The target is the crossover junction endodeoxyribonuclease RuvC from Myxococcia, an enzyme of the family that resolves Holliday junctions.

Target sequence: MADTLVLGIDPGSHRLGYGLVIRKGNKYIHVAHGMIKAPSTALLPERLRVIAEGLEAVLAAHKPGVVALEQAFVSRDPHAALVIGHARGVAMLLAARAGLTVVEYPPAVVKRSVTGNGRAEKSQVGAMIQRMLGLAEPAQEDAADALAVAITHANATGLAALLKRA

The site combines an exposed strand with a neighboring helix. The 68-residue minibinder pairs its own strand with the target's and sets its first and third helices alongside.

Starting binder sequence: EFYFNLRVSPARRPPLLRRAIALARRAGPDSDRLIRRLRRAFRSSGDSESSSRRASRAYFLAYRAARR

The two are predicted to dock like this:
């Protein structure tokens, strides 16, 4: 029985988090997680090149079936949103080059999917991720956020399958 | 500083090592050195931060060398 390996990504030009889980029935199996950090003194083009190289290495290591992202939110600071947009673009391009579908989820949906509460604090998200996946140590913050996105997609596909039985 | 860390579940370390060795074989004159580094880095249980970092770096070096 083939299960889908979901790659969740928390994009950033200085740090990019990633998490890999398999949905198996109604359970989540942790495969991997991590973070890629660009040199703090590098300019944006070099930071993006390094982040892309790291993400390519992750894709080569695990070959996921789908990529999940958190939707971007631009209402507060358009300049900051543009900076984050560069890293999102890299992630989407690499996913497309690998033939992978990209799905996106709103931040509130991600929090609710993991904690049951769309207003949950960030510390609650990390703790829940550790418990749900049985991690021996807490994941680094960006990696935990990426794992949360991956789990959100796993939940959505499980729910979709359940609803189809109507 | 550039930083790459790939924390894999224990059940996933053997397949990752096999994939990393396949990449290292494509590295030309560095192949044997990279394979030895990979085998050393993956020998531990893999749960510690330092063990994960060593395996992650060995994997990344093999990946980069295979692509040049």
């Amino acid at each position: 029985m083939a299960d889908t390996l979901v790659l969740g990504i928390d994009p950033g030009s200085h740090r990019l988090g990633y998490g890999l889980v398999i949905r198996k029935g109604n359970k989540y199996i942790h495969v991997a997680h991590g973070m890629i950090k660009a040199p703090s003194t590098a300019l944006l083009p070099e930071r993006l090149r390094v982040i892309a190289e790291g993400l390519e290495a992750v894709l080569a290591a695990h070959k996921p079936g789908v990529v999940a992202l958190e939707q971007a939110f631009v209402s507060r600071d358009p300049h900051a949103a543009l900076v984050i947009g560069h890293a999102r673009g890299v992630a989407m391009l690499l996913a497309a080059r690998a033939g992978l579908t990209v799905v996106e989820y709103p931040p509130a949906v991600v929090k609710r999917s993991v904690t049951g509460n769309g207003r949950a604090e960030k510390s609650q998200v990390g703790a829940m991720i550790q418990r749900m996946l049985g991690l021996a140590e807490p994941a680094q913050e960006d990696a935990a956020d990426a794992l949360a996105v991956a789990i959100t997609h796993a939940n959505a596909t499980g729910l979709a399958a359940l609803l189809k039985r109507a | 500083e550039f930083y790459f860390n790939l924390r894999v579940s224990p059940a996933r370390r053997p397949p990752l090592l096999r994939r990393a060795i396949a990449l290292a074989r494509r590295a030309g004159p560095d192949s044997d050195r990279l394979i030895r580094r990979l085998r050393r880095a993956f020998r531990s249980s893999g749960d510690s931060e330092s063990s994960s970092r060593r395996a992650s770096r060995a994997y990344f070096l093999a990946y980069r060398a295979a692509r040049r």

Every statement about binding here rests on interface scores computed from predicted structures, with nothing measured. Each variant is built from the best design so far, the template, and compared with it.

## Variant 1: position 63

Phenylalanine in place of Tyr63 is predicted to stabilize the complex. Either ring, projecting from the binder's third helix, lies against target Glu56, Ala57 and Ala60. The hydroxyl appears dispensable, though the unchanged contacts do not explain the gain. This variant becomes the template.

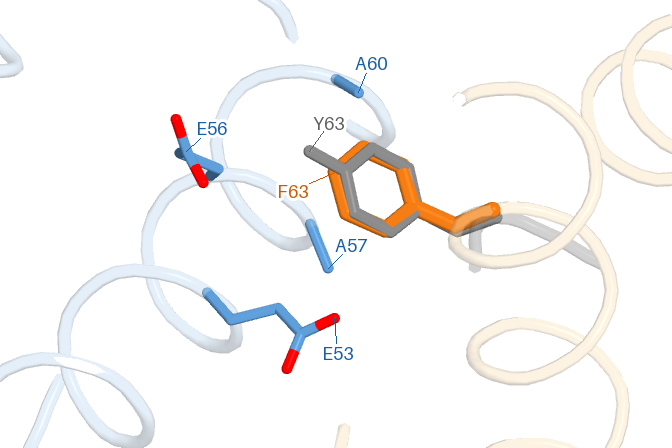
Phenylalanine (orange) in place of Tyr63 (gray), with target Glu53, Glu56, Ala57 and Ala60 (blue). Throughout, dashed lines are the polar contacts of just the one model drawn; the text goes by what most predictions agree on, which may be fewer bonds.

## Variant 2: positions 3, 19 and 64

Tryptophan in place of Tyr3, histidine in place of Arg19 and phenylalanine in place of Arg64 are together computed to be highly unfavorable. The tryptophan adds packing against target Lys37, but position 19 shifts from target Ala61 to Ala60, and position 64 loses its salt bridge to target Glu53. Losing the arginines may be costly, although no substitution is isolated. The template stands.

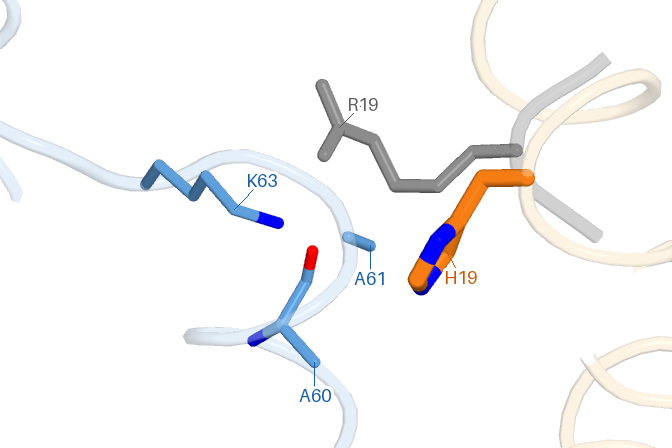
Histidine in place of Arg19, with target Ala60, Ala61 and Lys63.

## Variant 3: position 2

With proline in place of Phe2, the binder is predicted to bind more weakly. This loop residue still meets target Pro39 but no longer reaches Val50, suggesting that the smaller ring covers too little nonpolar surface. Phenylalanine stays.

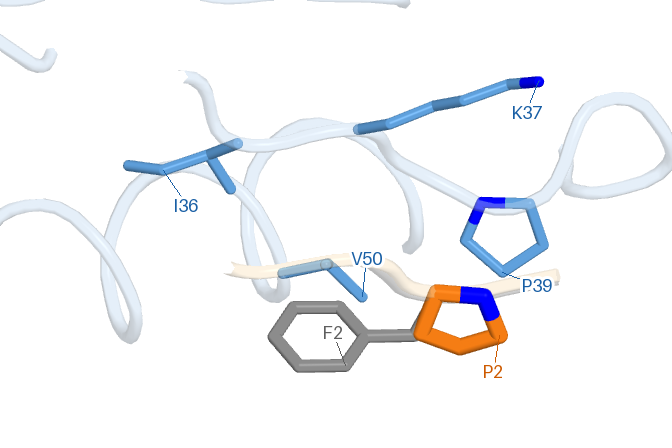
Proline in place of Phe2, with target Pro39 and Val50.

## Variant 4: position 59

Valine in place of Tyr59 is expected to reduce affinity sharply and is dropped. From the third helix, tyrosine rests on target Ala57 and Ala61 and hydrogen-bonds to their backbone. The variant cannot be placed reliably on the target, plausibly because valine lacks both the reach and the hydroxyl.

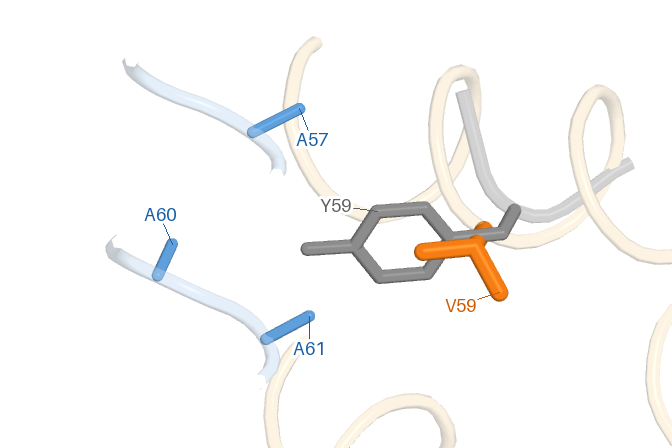
Valine in place of Tyr59, with target Ala57, Ala60 and Ala61.

## Variant 5: position 12

Tyrosine in place of Arg12 is superior by the score and is carried forward. This first-helix position keeps its contact with target Val31, a nonpolar partner that may suit a ring better. Nearby, binder Val8 gains contact with target His62, while binder Ser9 adds a hydrogen bond to target His30 and packing against Val31.

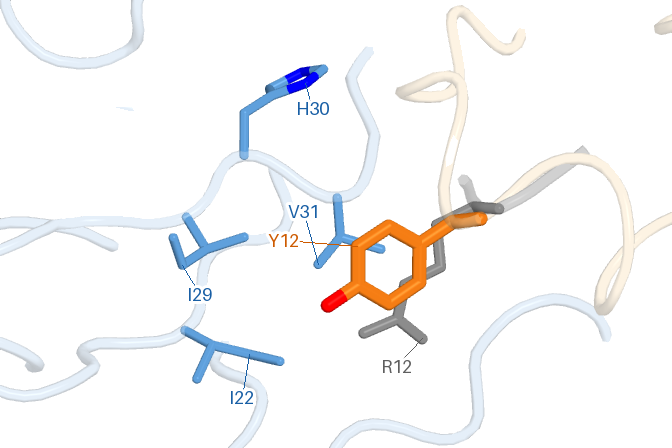
Tyrosine in place of Arg12, with target Ile22, Ile29, His30 and Val31.

## Variant 6: position 8

Isoleucine in place of Val8 is predicted to destabilize the complex. The strand residue leaves target His62 and only grazes Val31 and Ala32, and binder Glu1 loses its salt bridge to target Lys37. New packing by the first helix apparently does not compensate, so valine remains.

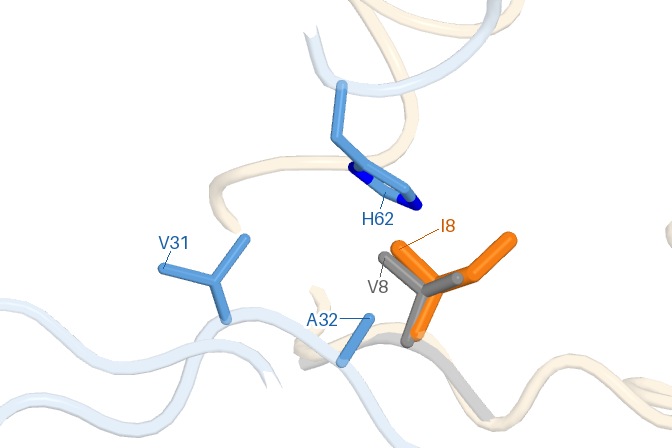
Isoleucine in place of Val8, with target Val31, Ala32 and His62.

## Variant 7: position 59

Serine in place of Tyr59 is far inferior by the score, and no dependable bound arrangement emerges. Serine has a hydroxyl but is probably too short to bring it to the backbone of target Ala57 and Ala61, or to cover them. Tyrosine is retained.

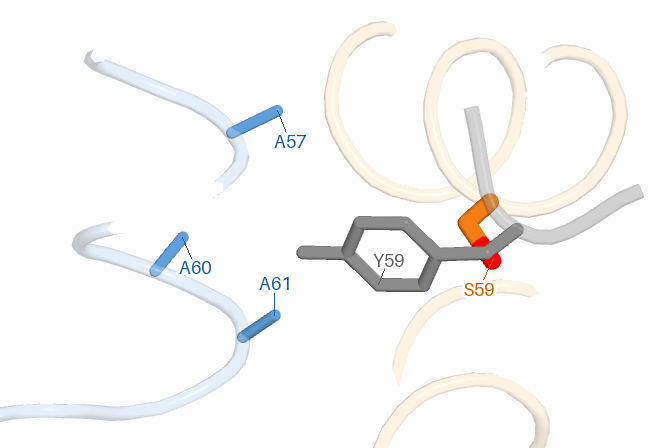
Serine in place of Tyr59, with target Ala57, Ala60 and Ala61.

## Variant 8: position 4

Valine in place of Phe4 is computed to be unfavorable. The ring extends from the binder's strand across target Ile36, Gly54, Ala57 and Val58, whereas valine reaches only Ile36. It likely underfills the space between the target's strand and helix, and is not kept.

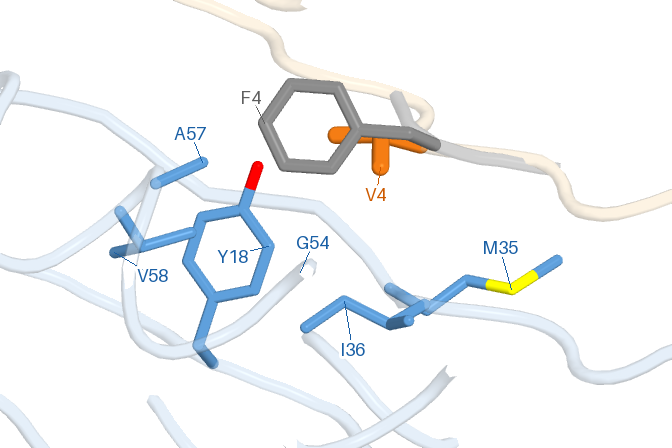
Valine in place of Phe4, with target Ile36, Gly54, Ala57 and Val58.

## Variant 9: positions 2, 5 and 8

Proline in place of Phe2, glutamate in place of Asn5 and isoleucine in place of Val8 leave predicted affinity about level. Proline again gives up target Val50, but glutamate adds packing against target Gly34 and Met35, and isoleucine here meets Ala32 and His62. Gains and losses may cancel. The template is unchanged.

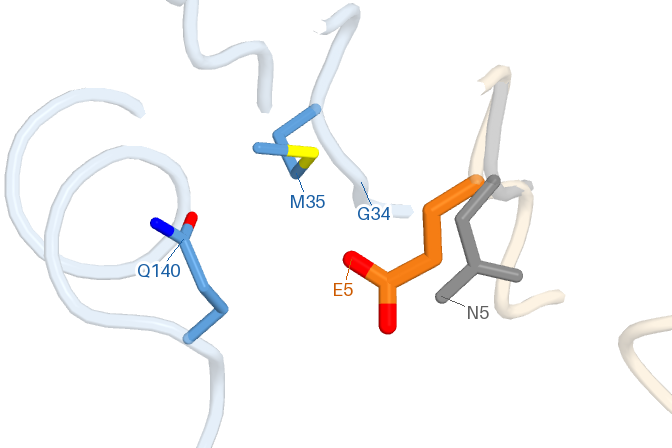
Glutamate in place of Asn5, with target Gly34, Met35 and Gln140.

## Variant 10: positions 5, 8 and 59

A variant with glutamate in place of Asn5, isoleucine in place of Val8 and phenylalanine in place of Tyr59 is predicted to bind more weakly. Phenylalanine still covers target Ala57 and Ala61 but cannot hydrogen-bond to them, and position 8 trades target His62 for Ala32. Either loss could outweigh the glutamate's added packing. The set is discarded.

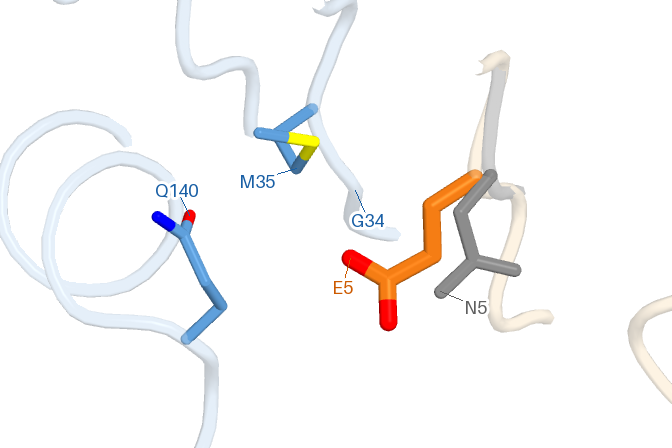
Glutamate in place of Asn5, alongside target Gly34, Met35 and Gln140.

## Variant 11: positions 2, 8 and 59

Combining proline in place of Phe2, isoleucine in place of Val8 and phenylalanine in place of Tyr59 is expected to reduce affinity. Proline and isoleucine make only glancing contact, and position 59 loses its hydrogen bonds. Binder Tyr3 abandons its backbone pairing with target Lys37 for the target's helix, suggesting a displaced strand. The template holds.

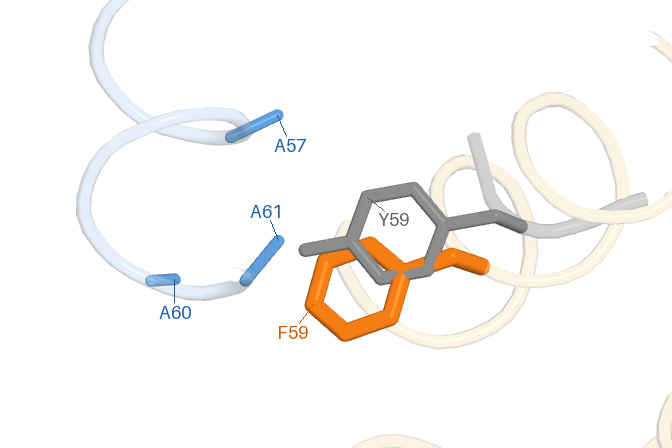
Phenylalanine in place of Tyr59, with target Ala57, Ala60 and Ala61.

## Variant 12: position 63

Alanine in place of Phe63 is predicted to destabilize the complex severely, leaving the binder's placement uncertain. A methyl group presumably cannot replace the ring's broad coverage of target Glu56, Ala57 and Ala60. Phenylalanine stays.

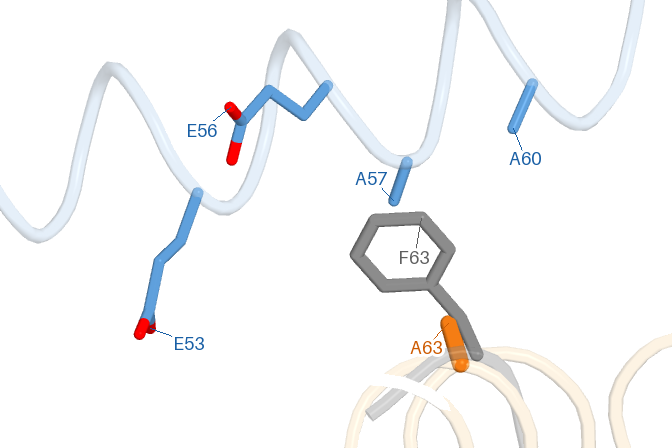
Alanine in place of Phe63, with target Glu56, Ala57 and Ala60.

## Variant 13: positions 3, 6 and 9

Arginine in place of Tyr3, isoleucine in place of Leu6 and leucine in place of Ser9 are jointly far inferior by the score. Backbone pairing survives, but position 3 loses target Met35, position 6 only brushes target Tyr18, and position 9 forfeits its hydrogen bonds to target His30. Pairing alone seems insufficient, though the individual costs cannot be separated. None is kept.

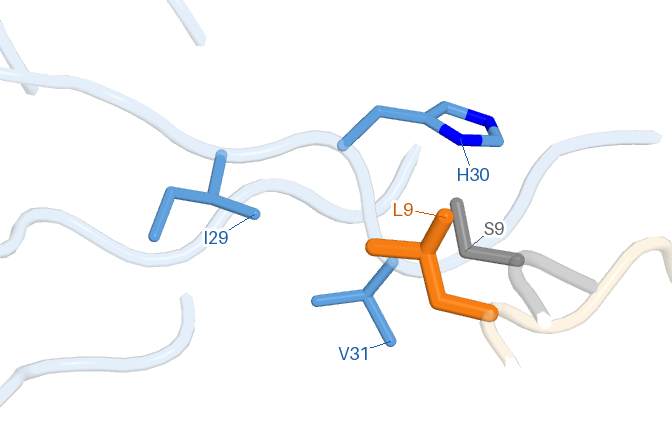
Leucine in place of Ser9, with target Ile29, His30 and Val31.

## Variant 14: position 1

Aspartate in place of Glu1 is computed to be roughly neutral. The shorter acid loses the salt bridge to target Lys37, which suggests that this pairing at the chain's end contributes little. The template keeps glutamate.

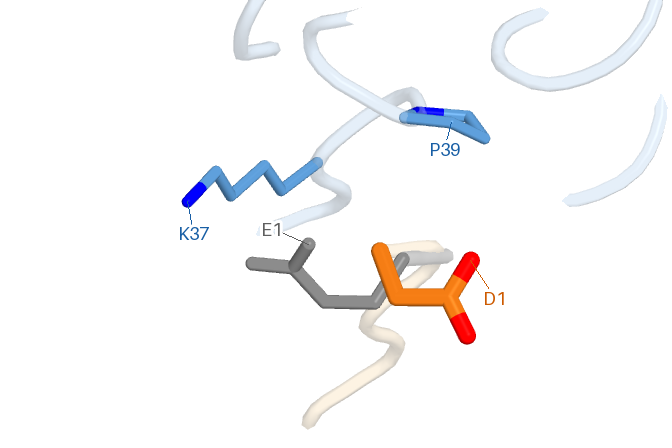
Aspartate in place of Glu1, with target Lys37 and Pro39.

## Variant 15: position 63

Tyrosine in place of Phe63 is about equivalent by the score, so phenylalanine remains. The restored starting residue meets the same target Glu56, Ala57 and Ala60. Phenylalanine's earlier advantage does not recur in this template, implying that the ring matters more than the hydroxyl's absence.

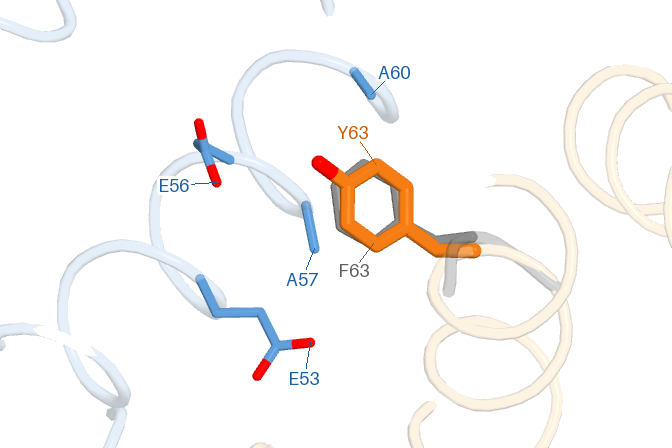
Tyrosine in place of Phe63, with target Glu56, Ala57 and Ala60.

## Variant 16: position 4

With isoleucine in place of Phe4, the binder is predicted to bind about as tightly as before. Isoleucine keeps target Ile36 and Gly54 while losing Ala57 and Val58, and binder Tyr3 gains packing against target Lys37. Its extra carbon may explain why it fares better than valine. The template stands.

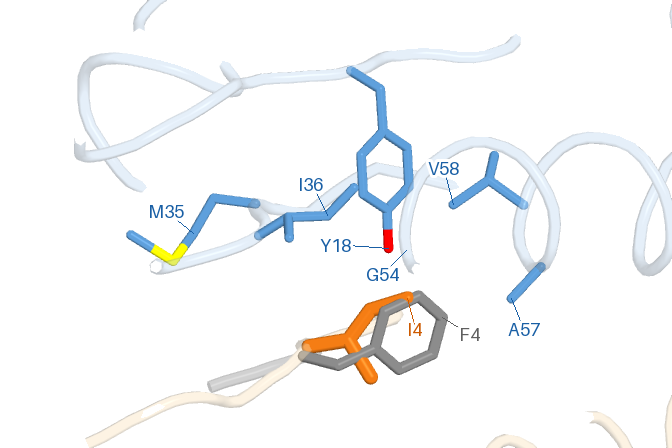
Isoleucine in place of Phe4, with target Ile36, Gly54, Ala57 and Val58.

## Variant 17: position 16

Aspartate in place of Leu16 is computed to be strongly unfavorable and yields no trustworthy model of the complex. Leucine, on the first helix, sits against target Ala61. A carboxylate would probably be costly to bury there and might also disturb the binder's fold. Leucine is retained.

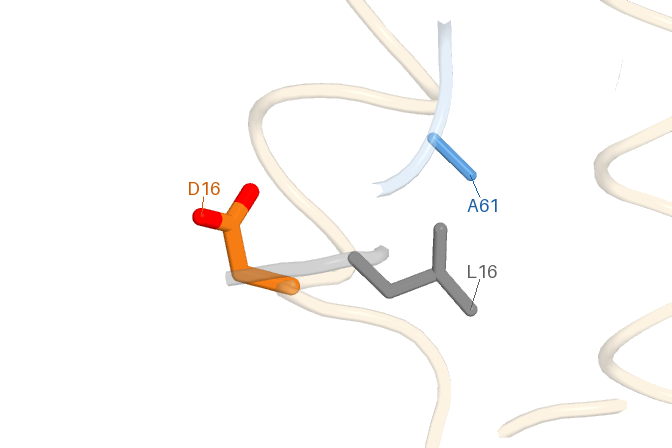
Aspartate in place of Leu16, overlaid on the template's pose, with target Ala61.

## Variant 18: positions 19, 64 and 67

Tyrosine in place of both Arg19 and Arg64, with tryptophan in place of Arg67, is expected to reduce affinity greatly, and no convincing binding mode is found. In the template, which is kept, Arg19 hydrogen-bonds to the backbone of target Ala61, Arg64 pairs with target Glu53, and Arg67 with target Glu53 and Glu56. Neutral rings cannot form those salt bridges, a likely part of the loss.

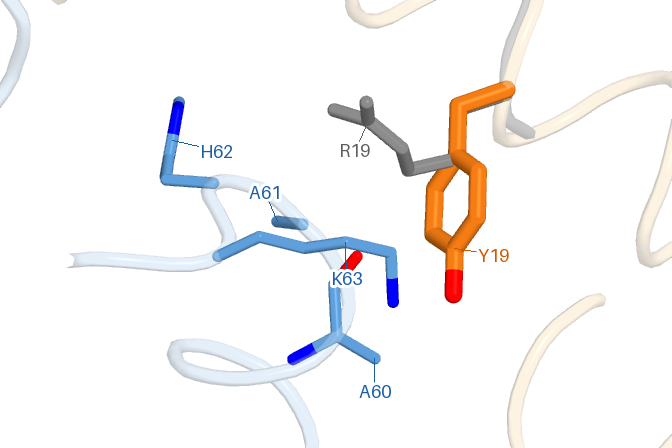
Tyrosine in place of Arg19, overlaid on the template's pose, with target Ala60, Ala61, His62 and Lys63.

## Variant 19: positions 5, 6 and 51

Glutamate in place of Asn5, methionine in place of Leu6 and alanine in place of Ser51 are together expected to enhance affinity. Glutamate preserves the backbone hydrogen bonds and adds contact with target Gly34. Flexible methionine keeps target Tyr18 and also reaches Ala61 and His62. Alanine has no persistent target contact but may steady the third helix. No single substitution can take the credit, and all are carried forward.

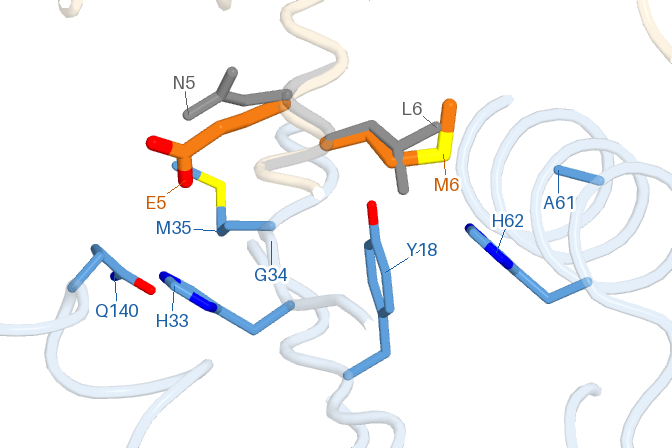
Glutamate in place of Asn5 and methionine in place of Leu6, with target Tyr18, Gly34, Met35, Ala61 and His62.

## The resulting design

Variant 19 is the best overall, carrying Glu5, Met6, Tyr12, Ala51 and Phe63. It is predicted to bind far more tightly than the start, with a confidently modelled interface.

Final binder sequence: EFYFEMRVSPAYRPPLLRRAIALARRAGPDSDRLIRRLRRAFRSSGDSESASRRASRAYFLAFRAARR

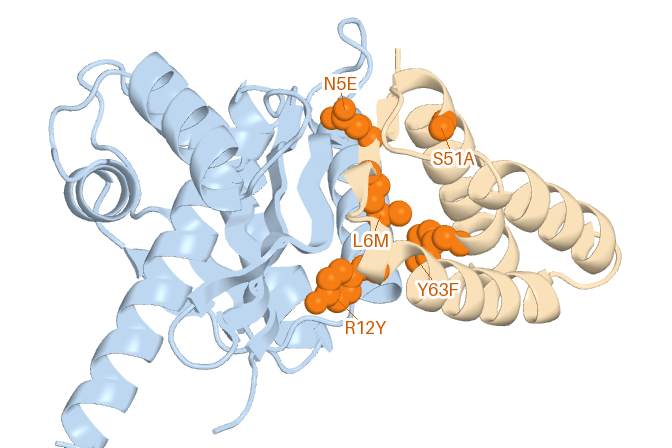
The final complex, with the target pale blue, the binder pale orange and side chains that differ from the start as orange spheres.

The predictions favor a binder strand paired with the backbone of target Val31, His33, Met35 and Lys37 and supported by well-fitted side chains. These include phenylalanine at binder position 2, phenylalanine or isoleucine at 4, and valine at 8, with tyrosine at 12 over target Val31. Binder Tyr3, Glu5, Met6 and Ser9 have support only from combined substitutions.

Along the target's helix, the predictions favor leucine at binder position 16, tyrosine at 59 and an aromatic ring at 63 over the alanine-rich face. Arginines appear useful at 19, by the target's backbone, and at 64 and 67, opposite target Glu53 and Glu56. They disfavor small side chains at binder positions 4, 59 and 63, an acid at 16, and exchanging those arginines in groups for aromatic residues.